# Recognition of ribosomal protein uS8 by a nanobody

A protein surface built largely from loops poses a mixed chemical problem: its nonpolar side chains are best shielded from water, while its charges and exposed backbone need polar partners once covered. The site on bacterial small ribosomal subunit protein uS8 was of this kind, and the binder was a nanobody.

Target sequence: MAVHDTIGDFLTIIRNASAARKEKTVTQHSKMRLALLAILKDEGYIADYAEGQNDKGFKTLEITFKYVGSTPAITGIERHSTPGRRLYYGVREIPRVLGGLGVAILTTSKGVMRAREARENGIGGELVCKVW

Starting nanobody: DVQLVESGGGLVQAGGSLRLSCAASGFTSSRYIPYWGRQAPGKGREWVSGILVVLGRTAYASSVKGRFTISRDNAKNTLYLQMNNLKPEDTALYYCARLLRGFGPGLKEYWGQGTQVTVSS

Backbone model:
Amino acid sequence: MAVHDTIGDFLTIIRNASAARKEKTVTQHSKMRLALLAILKDEGYIADYAEGQNDKGFKTLEITFKYVGSTPAITGIERHSTPGRRLYYGVREIPRVLGGLGVAILTTSKGVMRAREARENGIGGELVCKVW
Amino acid sequence: DVQLVESGGGLVQAGGSLRLSCAASGFTSSRYIPYWGRQAPGKGREWVSGILVVLGRTAYASSVKGRFTISRDNAKNTLYLQMNNLKPEDTALYYCARLLRGFGPGLKEYWGQGTQVTVSS
Repeated sequence: MAVHDTIGDFLTIIRNASAARKEKTVTQHSKMRLALLAILKDEGYIADYAEGQNDKGFKTLEITFKYVGSTPAITGIERHSTPGRRLYYGVREIPRVLGGLGVAILTTSKGVMRAREARENGIGGELVCKVW
Repeated sequence: DVQLVESGGGLVQAGGSLRLSCAASGFTSSRYIPYWGRQAPGKGREWVSGILVVLGRTAYASSVKGRFTISRDNAKNTLYLQMNNLKPEDTALYYCARLLRGFGPGLKEYWGQGTQVTVSS
């Protein structure tokens, strides 16, 4: 894991770009960021994502944002687990986001997944973020 | 002035139906999540149903799934809750609410005074 590739910074990039109504943004690549984008696309929060490379040869991720009219598909996205305070949940303790309207995304022993998937597998994990 | 005004409550016999309305005024065009909650006598507040308008996603508490339907009329800025096959345990003060920010610090929630629903056996 790169020392300075934090998920908090990633979510802030997404939040700011969406609020500014940008069509696309480009970020640093990481396995964690890629996994999060896959879930965001599958849940309908973004239109697309693509792996790429910058002019210095470093891997990147391009995010294509989704809007309905002038309204972003992402209403909110927040990280709750920080380096100083990890939020680990057992399978029975995994919170629901807005009664099931939103998605909680966890890191688990079996990878990055939605809370629904973690419950189906009978496993807990560390809460990475909530999106809605 | 921000207002949420519920209506459509009343007394109904078990198995009956009611349609609740929530008119919103004083809100600017901002991102928010509308939802219905309820509070039964002697119990805490319970989230009932919500809608993510942009994604077209709805969700329901397990106690009401299959019986209640949330909908919204964007032109009238009105939220609805169609309640079918009502049971005595559905008796509560029903309120509509709007959540304007995320779950973290600075959460802002607006809600109305509520409308009473009483279901007799």

All structures and binding outcomes were computational estimates, and none was measured. Residues are numbered sequentially along each chain, without an antibody scheme. Each candidate was made from, and compared with, the best design up to that point, called the reference.

1. Leu55Ile/Arg101Ala gave a better predicted binder and became the reference. In CDR2, isoleucine lay against target Gly44 and Tyr45 as leucine had, while CDR3 position 101 only grazed the target in either form. Binder Ser30 gained hydrogen bonds to target Arg21 and the Ser70 backbone, and binder Leu52 reached Tyr45, although Ile33 left target Leu98. Neither mutation could be credited alone.

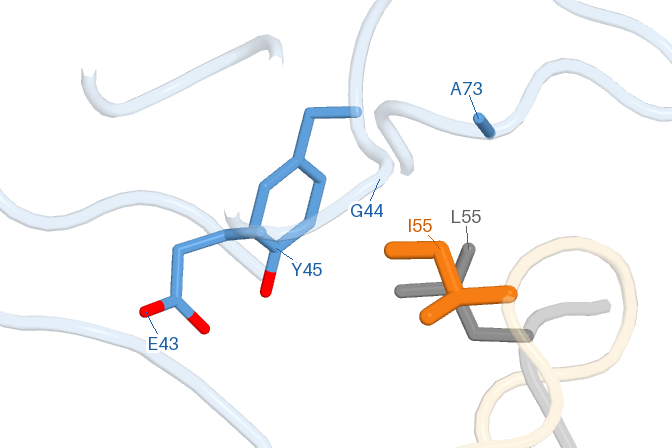
Leu55Ile beside target Gly44 and Tyr45, with the old side chain gray, the new one orange and target residues blue. Only one of the repeated predictions is pictured each time, with dashes for its possible hydrogen bonds; the discussion ignores those that don't recur across predictions.

2. Arg57Glu was predicted to be very harmful. This CDR2 arginine had formed a salt bridge with target Glu43, hydrogen-bonded to Tyr45 and the backbones of Glu43 and Leu101, and rested on Leu101. With glutamate, no reliable complex could be modelled, plausibly because a cationic hydrogen-bond donor had become an anionic acceptor.

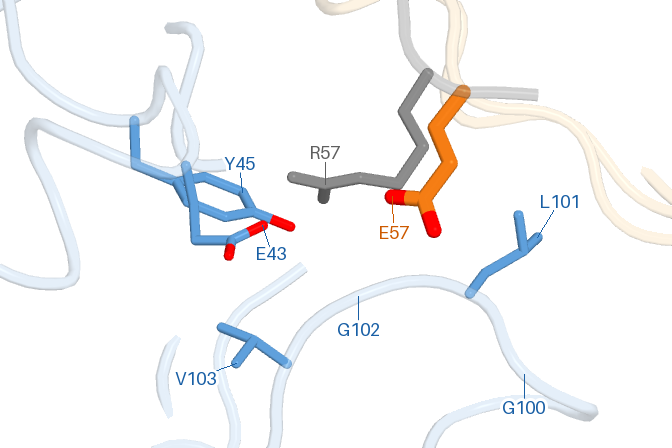
Arg57Glu with target Glu43, Tyr45 and Leu101.

3. Leu52Lys/Gly102Thr was expected to reduce affinity. In CDR2, leucine had covered target Tyr45 and Leu101, whereas lysine hydrogen-bonded to Thr75 and leaned on Trp132. CDR3 position 102 lost its faint contact with Trp132, and binder Arg31 and Val54 both left target Pro72. Placing a charge among nonpolar groups may have been costly, but the two mutations were not separated.

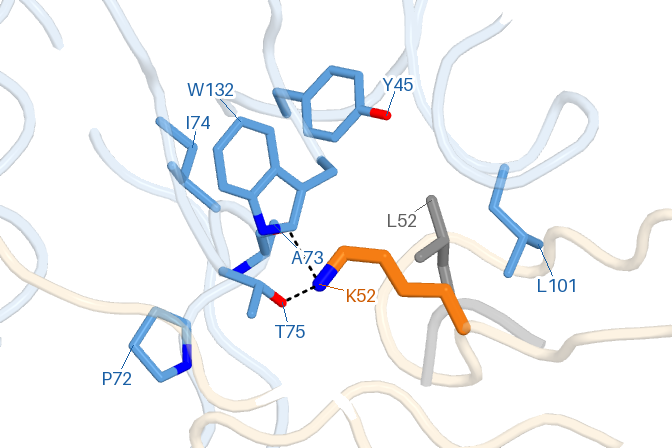
Leu52Lys among target Tyr45, Thr75, Leu101 and Trp132.

4. Ile55Glu made a poorer predicted binder. Glutamate found no lasting partner where isoleucine had met target Gly44 and Tyr45. The nanobody shifted, making some new nonpolar contacts but breaking the bonds from its Ser30 to target Arg21 and Ser70. A carboxylate probably suited neither this nonpolar patch nor the nearby target Glu43.

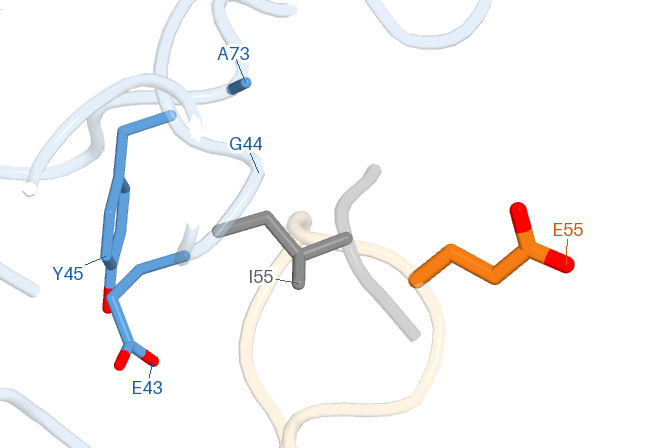
Ile55Glu near target Glu43, Gly44 and Tyr45.

5. Leu52His had a positive predicted effect and was carried forward. In place of leucine's contacts with target Tyr45 and Leu101, histidine sat against Ala73 and hydrogen-bonded to its backbone. Binder Ile33 regained target Leu98, while Ser30 lost target Arg21. The compact imidazole ring apparently filled space and satisfied a polar backbone group at once.

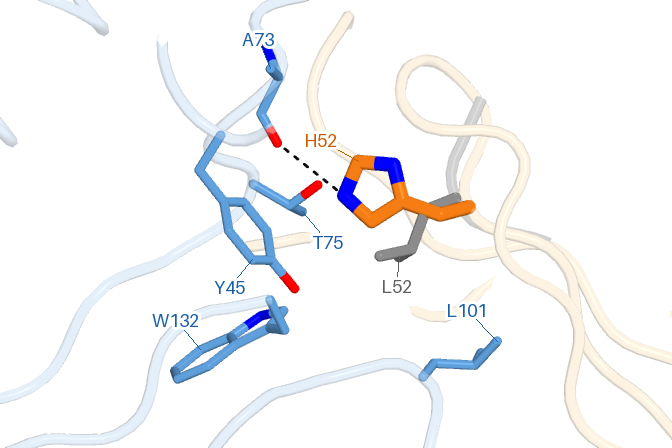
Leu52His with target Tyr45, Ala73 and Leu101.

6. His52Gly was expected to reduce affinity sharply. Removing the side chain took away the ring that had engaged target Ala73, and no dependable binding geometry emerged. An empty space and a more flexible CDR2 were both possible causes.

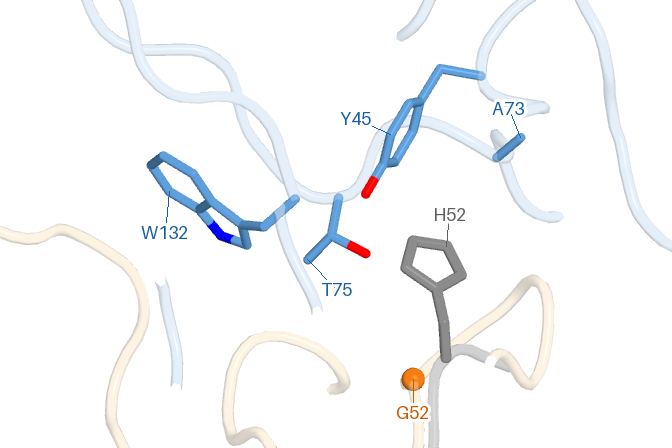
His52Gly near target Ala73 and Thr75.

7. Ser30Leu/Arg57Glu produced a much poorer predicted binder. In CDR1, leucine touched target Ser70, but the hydrogen bonds to Ser70 and Thr71 disappeared. Binder Glu57 still lay on target Leu101, yet it lacked arginine's polar network and brought a negative charge close to target Glu43. Candidate 2 suggested that Arg57Glu could suffice for the loss, leaving the effect of Ser30Leu unknown.

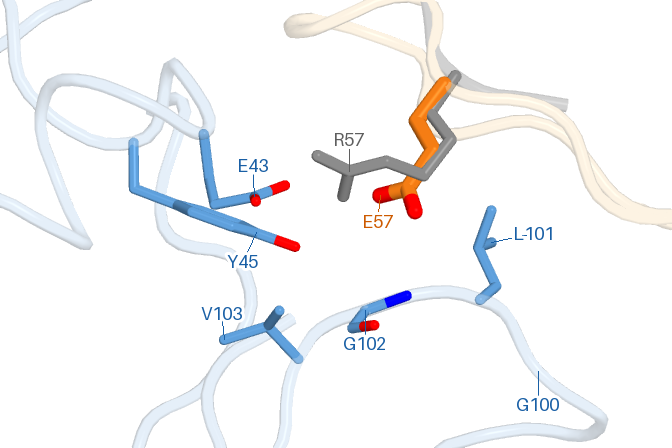
Arg57Glu beside target Glu43, Tyr45 and Leu101.

8. For Arg57Trp, the predicted effect was strongly negative. The nanobody could no longer be placed on the target with confidence. Tryptophan offers a broad surface but no charge and only one side-chain donor, so bulk seemed a poor substitute for arginine's bonds to target Glu43, Tyr45 and Leu101.

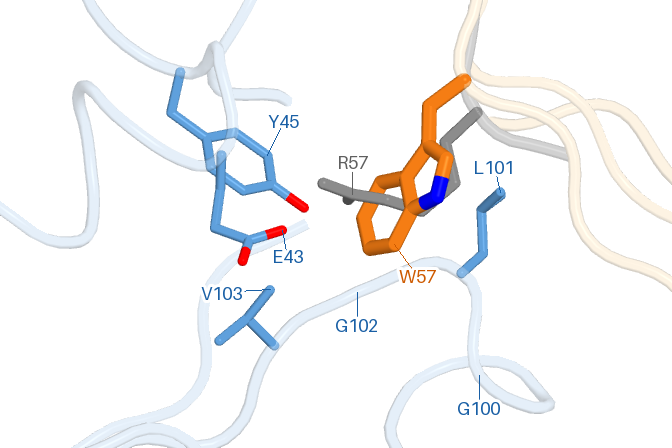
Arg57Trp with target Glu43, Tyr45 and Leu101.

9. Ala59Arg was predicted to be harmful. This CDR2 position kept its contacts with target Gly100 and Leu101 and even added a hydrogen bond to the Gly100 backbone, so the contacts did not explain the result. Ordering and desolvating a long charged side chain may have cost more than the bond returned.

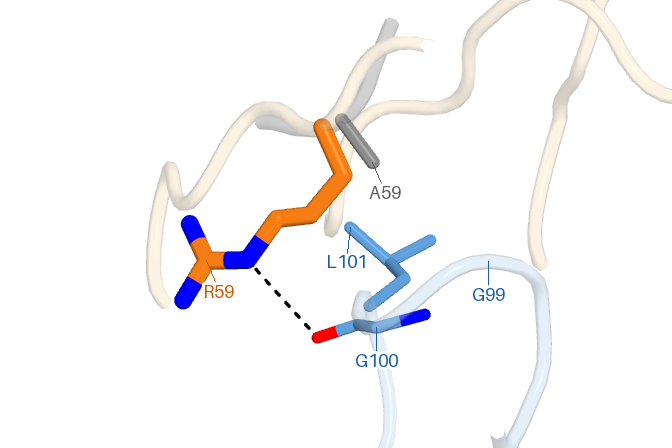
Ala59Arg beside target Gly99, Gly100 and Leu101.

10. His52Arg gave a far poorer predicted binder. Arginine hydrogen-bonded to target Thr75 and touched Leu101, giving up histidine's hold on Ala73, and binder Arg31 parted from target Pro72. The resemblance to lysine in candidate 3 suggested that long cations fitted this position badly.

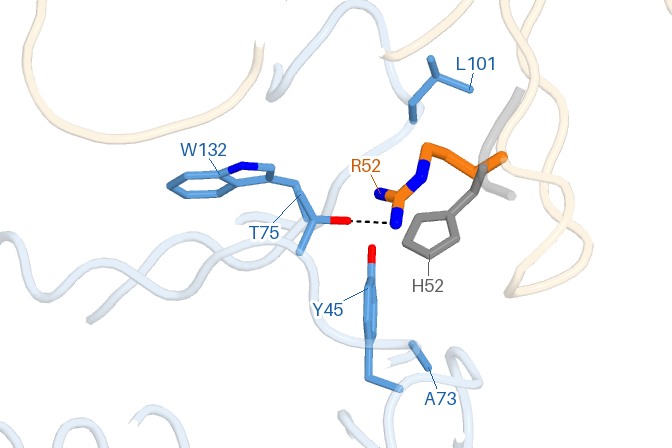
His52Arg among target Ala73, Thr75 and Leu101.

11. Arg31Asn was predicted to be harmless, though it brought no gain and was not kept. The CDR1 arginine had lain against target Pro72 and Thr75 and bonded to the Thr75 backbone, whereas asparagine touched Thr71. New contacts from binder Ser30 to target Thr71 and from framework Trp47 to target Leu98 may have compensated.

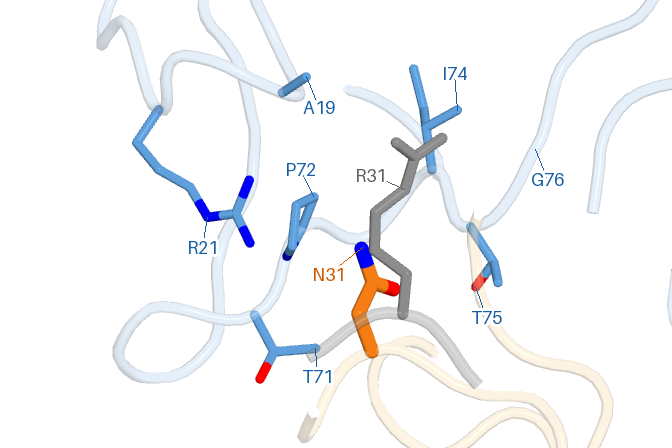
Arg31Asn near target Thr71, Pro72 and Thr75.

12. Gly50Val left predicted affinity about the same, and the reference stood. Valine in CDR2 packed against target Leu101, which glycine had scarcely reached, and binder Ile33 and His52 also met that leucine. There appeared to be room for a side chain here, but little reward.

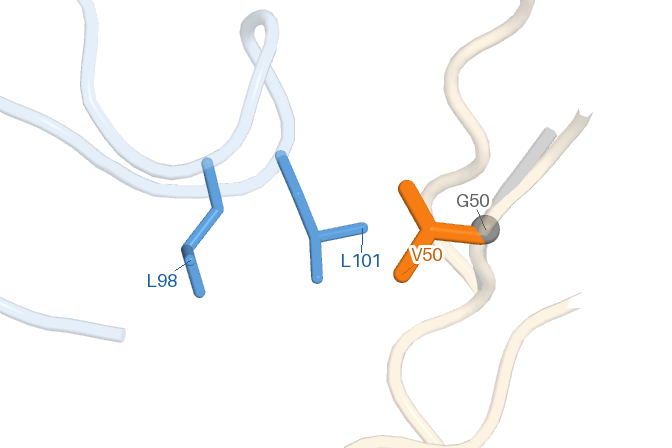
Gly50Val with target Leu98 and Leu101.

13. Ile51Val had a neutral predicted effect and was set aside. Either side chain at this CDR2 position only brushed target Leu101, so the missing carbon probably mattered little to the interface.

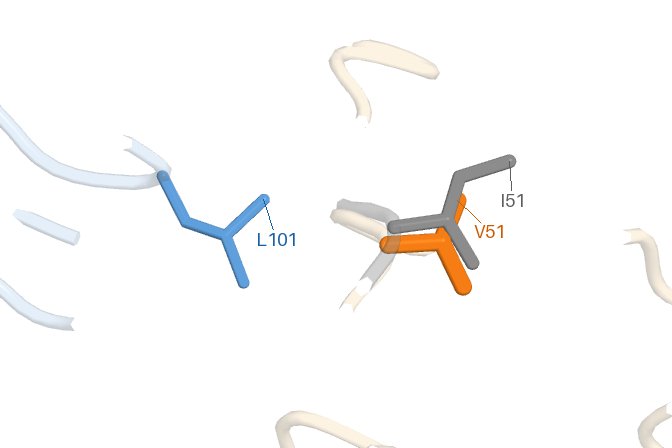
Ile51Val near target Leu101.

14. Ile33Leu/Arg57Met was expected to reduce affinity greatly. Leucine in CDR1 preserved isoleucine's contacts with target Thr75, Leu98 and Trp132. Methionine retained the contact with target Leu101 but neither the salt bridge nor the hydrogen bonds. That loss was the likelier cause, although neither mutation was examined alone.

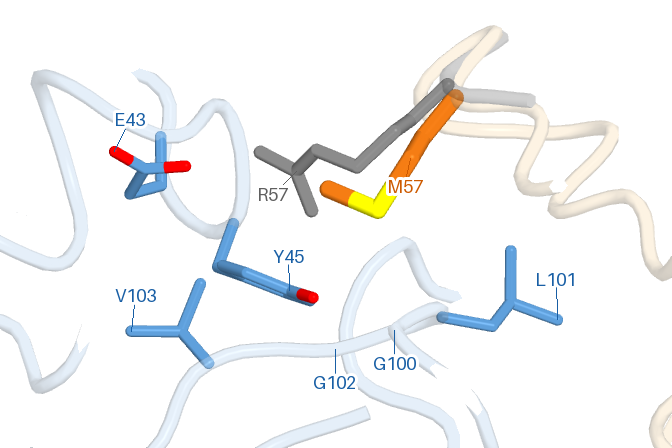
Arg57Met with target Glu43, Tyr45 and Leu101.

15. Leu107Gly was expected to enhance affinity, and this candidate became the reference. Neither residue at this CDR3 position made sustained contact with the target. However, the backbone of neighboring Gly106 gained a hydrogen bond to target Glu78, and binder Ser30 recovered its bond to target Arg21. The benefit was presumably indirect, with glycine permitting a loop conformation that leucine had disfavored.

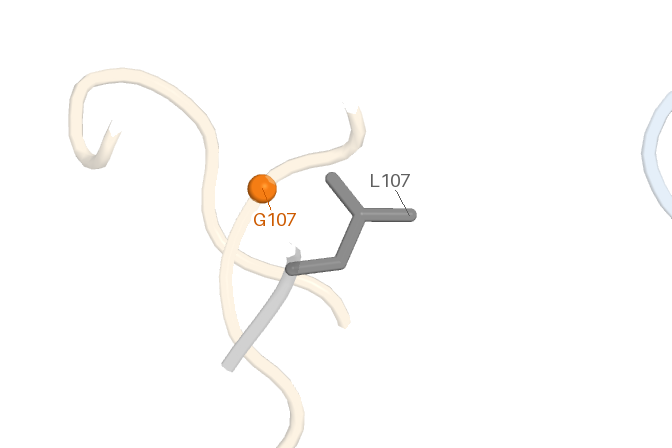
Leu107Gly, with no target residue close enough to be drawn.

16. Val54Leu was predicted to be severely harmful. Valine in CDR2 had nestled among target Val68, Thr71, Pro72 and Ala73, and leucine kept all but Pro72. Binder His52 no longer packed against Ala73, and the CDR1 hydrogen bonds rearranged. The longer, differently branched side chain probably disturbed a close fit.

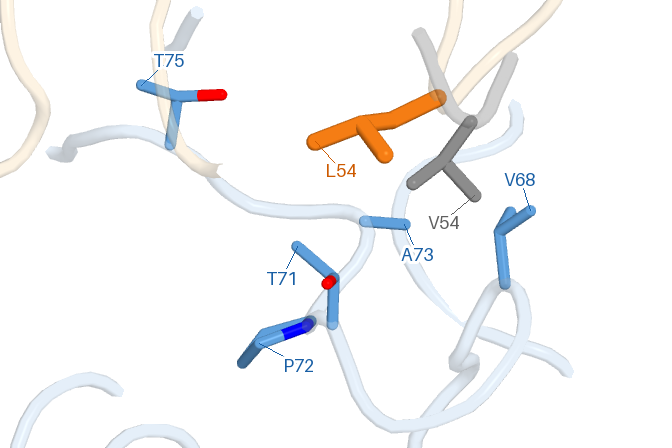
Val54Leu among target Val68, Thr71, Pro72 and Ala73.

17. His52Gly, now in the Gly107 background, again had a strongly negative predicted effect. Glycine made only a glancing contact with target Leu101 and none with Ala73. Hydrogen bonds from binder Ser30 to target Arg21 and Thr71, and from binder Gly106 to target Glu78, also vanished, suggesting that histidine helped to seat the other loops.

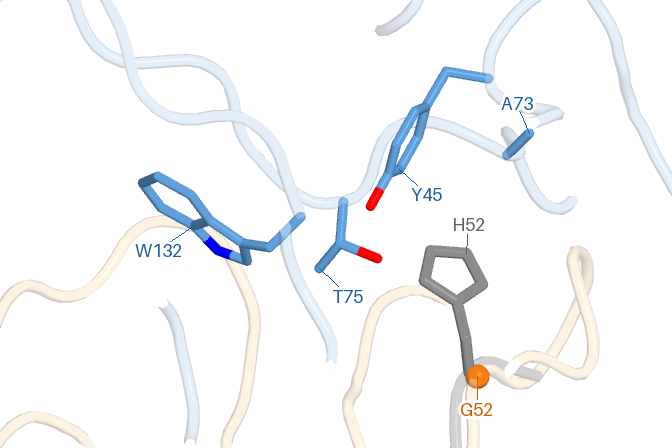
His52Gly with target Tyr45, Ala73, Thr75 and Trp132.

18. Arg31Trp/Leu99Trp yielded a much poorer predicted binder. Binder Trp31 spread over target Ala19, Arg21 and Pro72 but lost arginine's bond to the Thr75 backbone. In CDR3, Trp99 kept target Leu98 and added Trp132. The bonds to target Arg21 and Glu78 also broke, so added bulk may have displaced polar contacts, though each mutation's share was unresolved.

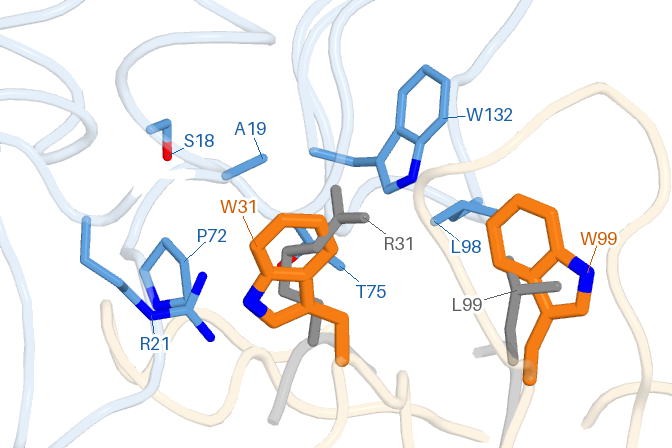
Arg31Trp/Leu99Trp with target Ala19, Arg21, Pro72, Leu98 and Trp132.

The best design was candidate 15, which carried Leu52His/Leu55Ile/Arg101Ala/Leu107Gly. It was a far better predicted binder than the starting nanobody, and its interface was modelled with confidence.

Final sequence: DVQLVESGGGLVQAGGSLRLSCAASGFTSSRYIPYWGRQAPGKGREWVSGIHVVIGRTAYASSVKGRFTISRDNAKNTLYLQMNNLKPEDTALYYCARLLAGFGPGGKEYWGQGTQVTVSS

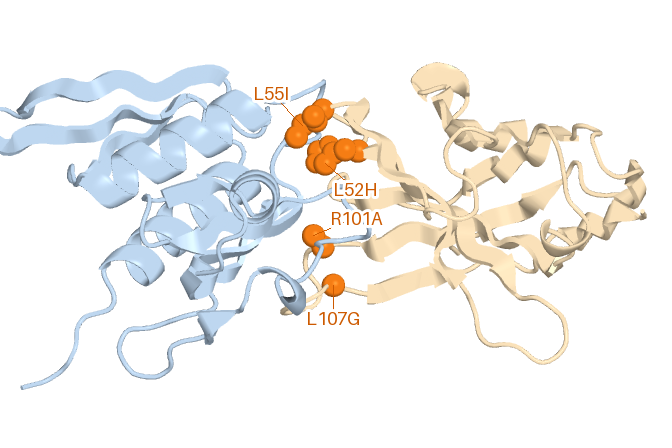
The final complex, with the target pale blue, the binder pale orange and side chains that differ from the start as orange spheres.

The predictions favored a binder anchored through CDR2. They called for arginine at 57 to pair with target Glu43 and bond to nearby groups, histidine at 52 to meet the target Ala73 backbone, and valine at 54 to fit the adjoining loop. A nonpolar side chain suited position 55, and alanine was preferred to arginine at 59. Around this core, binder Ile33, Trp47 and Leu99 covered the patch around target Leu98 and Trp132, while Ser30 and Gly106 supplied hydrogen bonds, the latter apparently helped by glycine at 107. Binder positions 31, 50 and 51 tolerated the modest changes tried.

The predictions disfavored acidic side chains near target Glu43, long cations or glycine at 52, extra length at 54, and the pair of tryptophans at 31 and 99. Fit and well-placed polar groups appeared to count for more on this surface than added contact alone.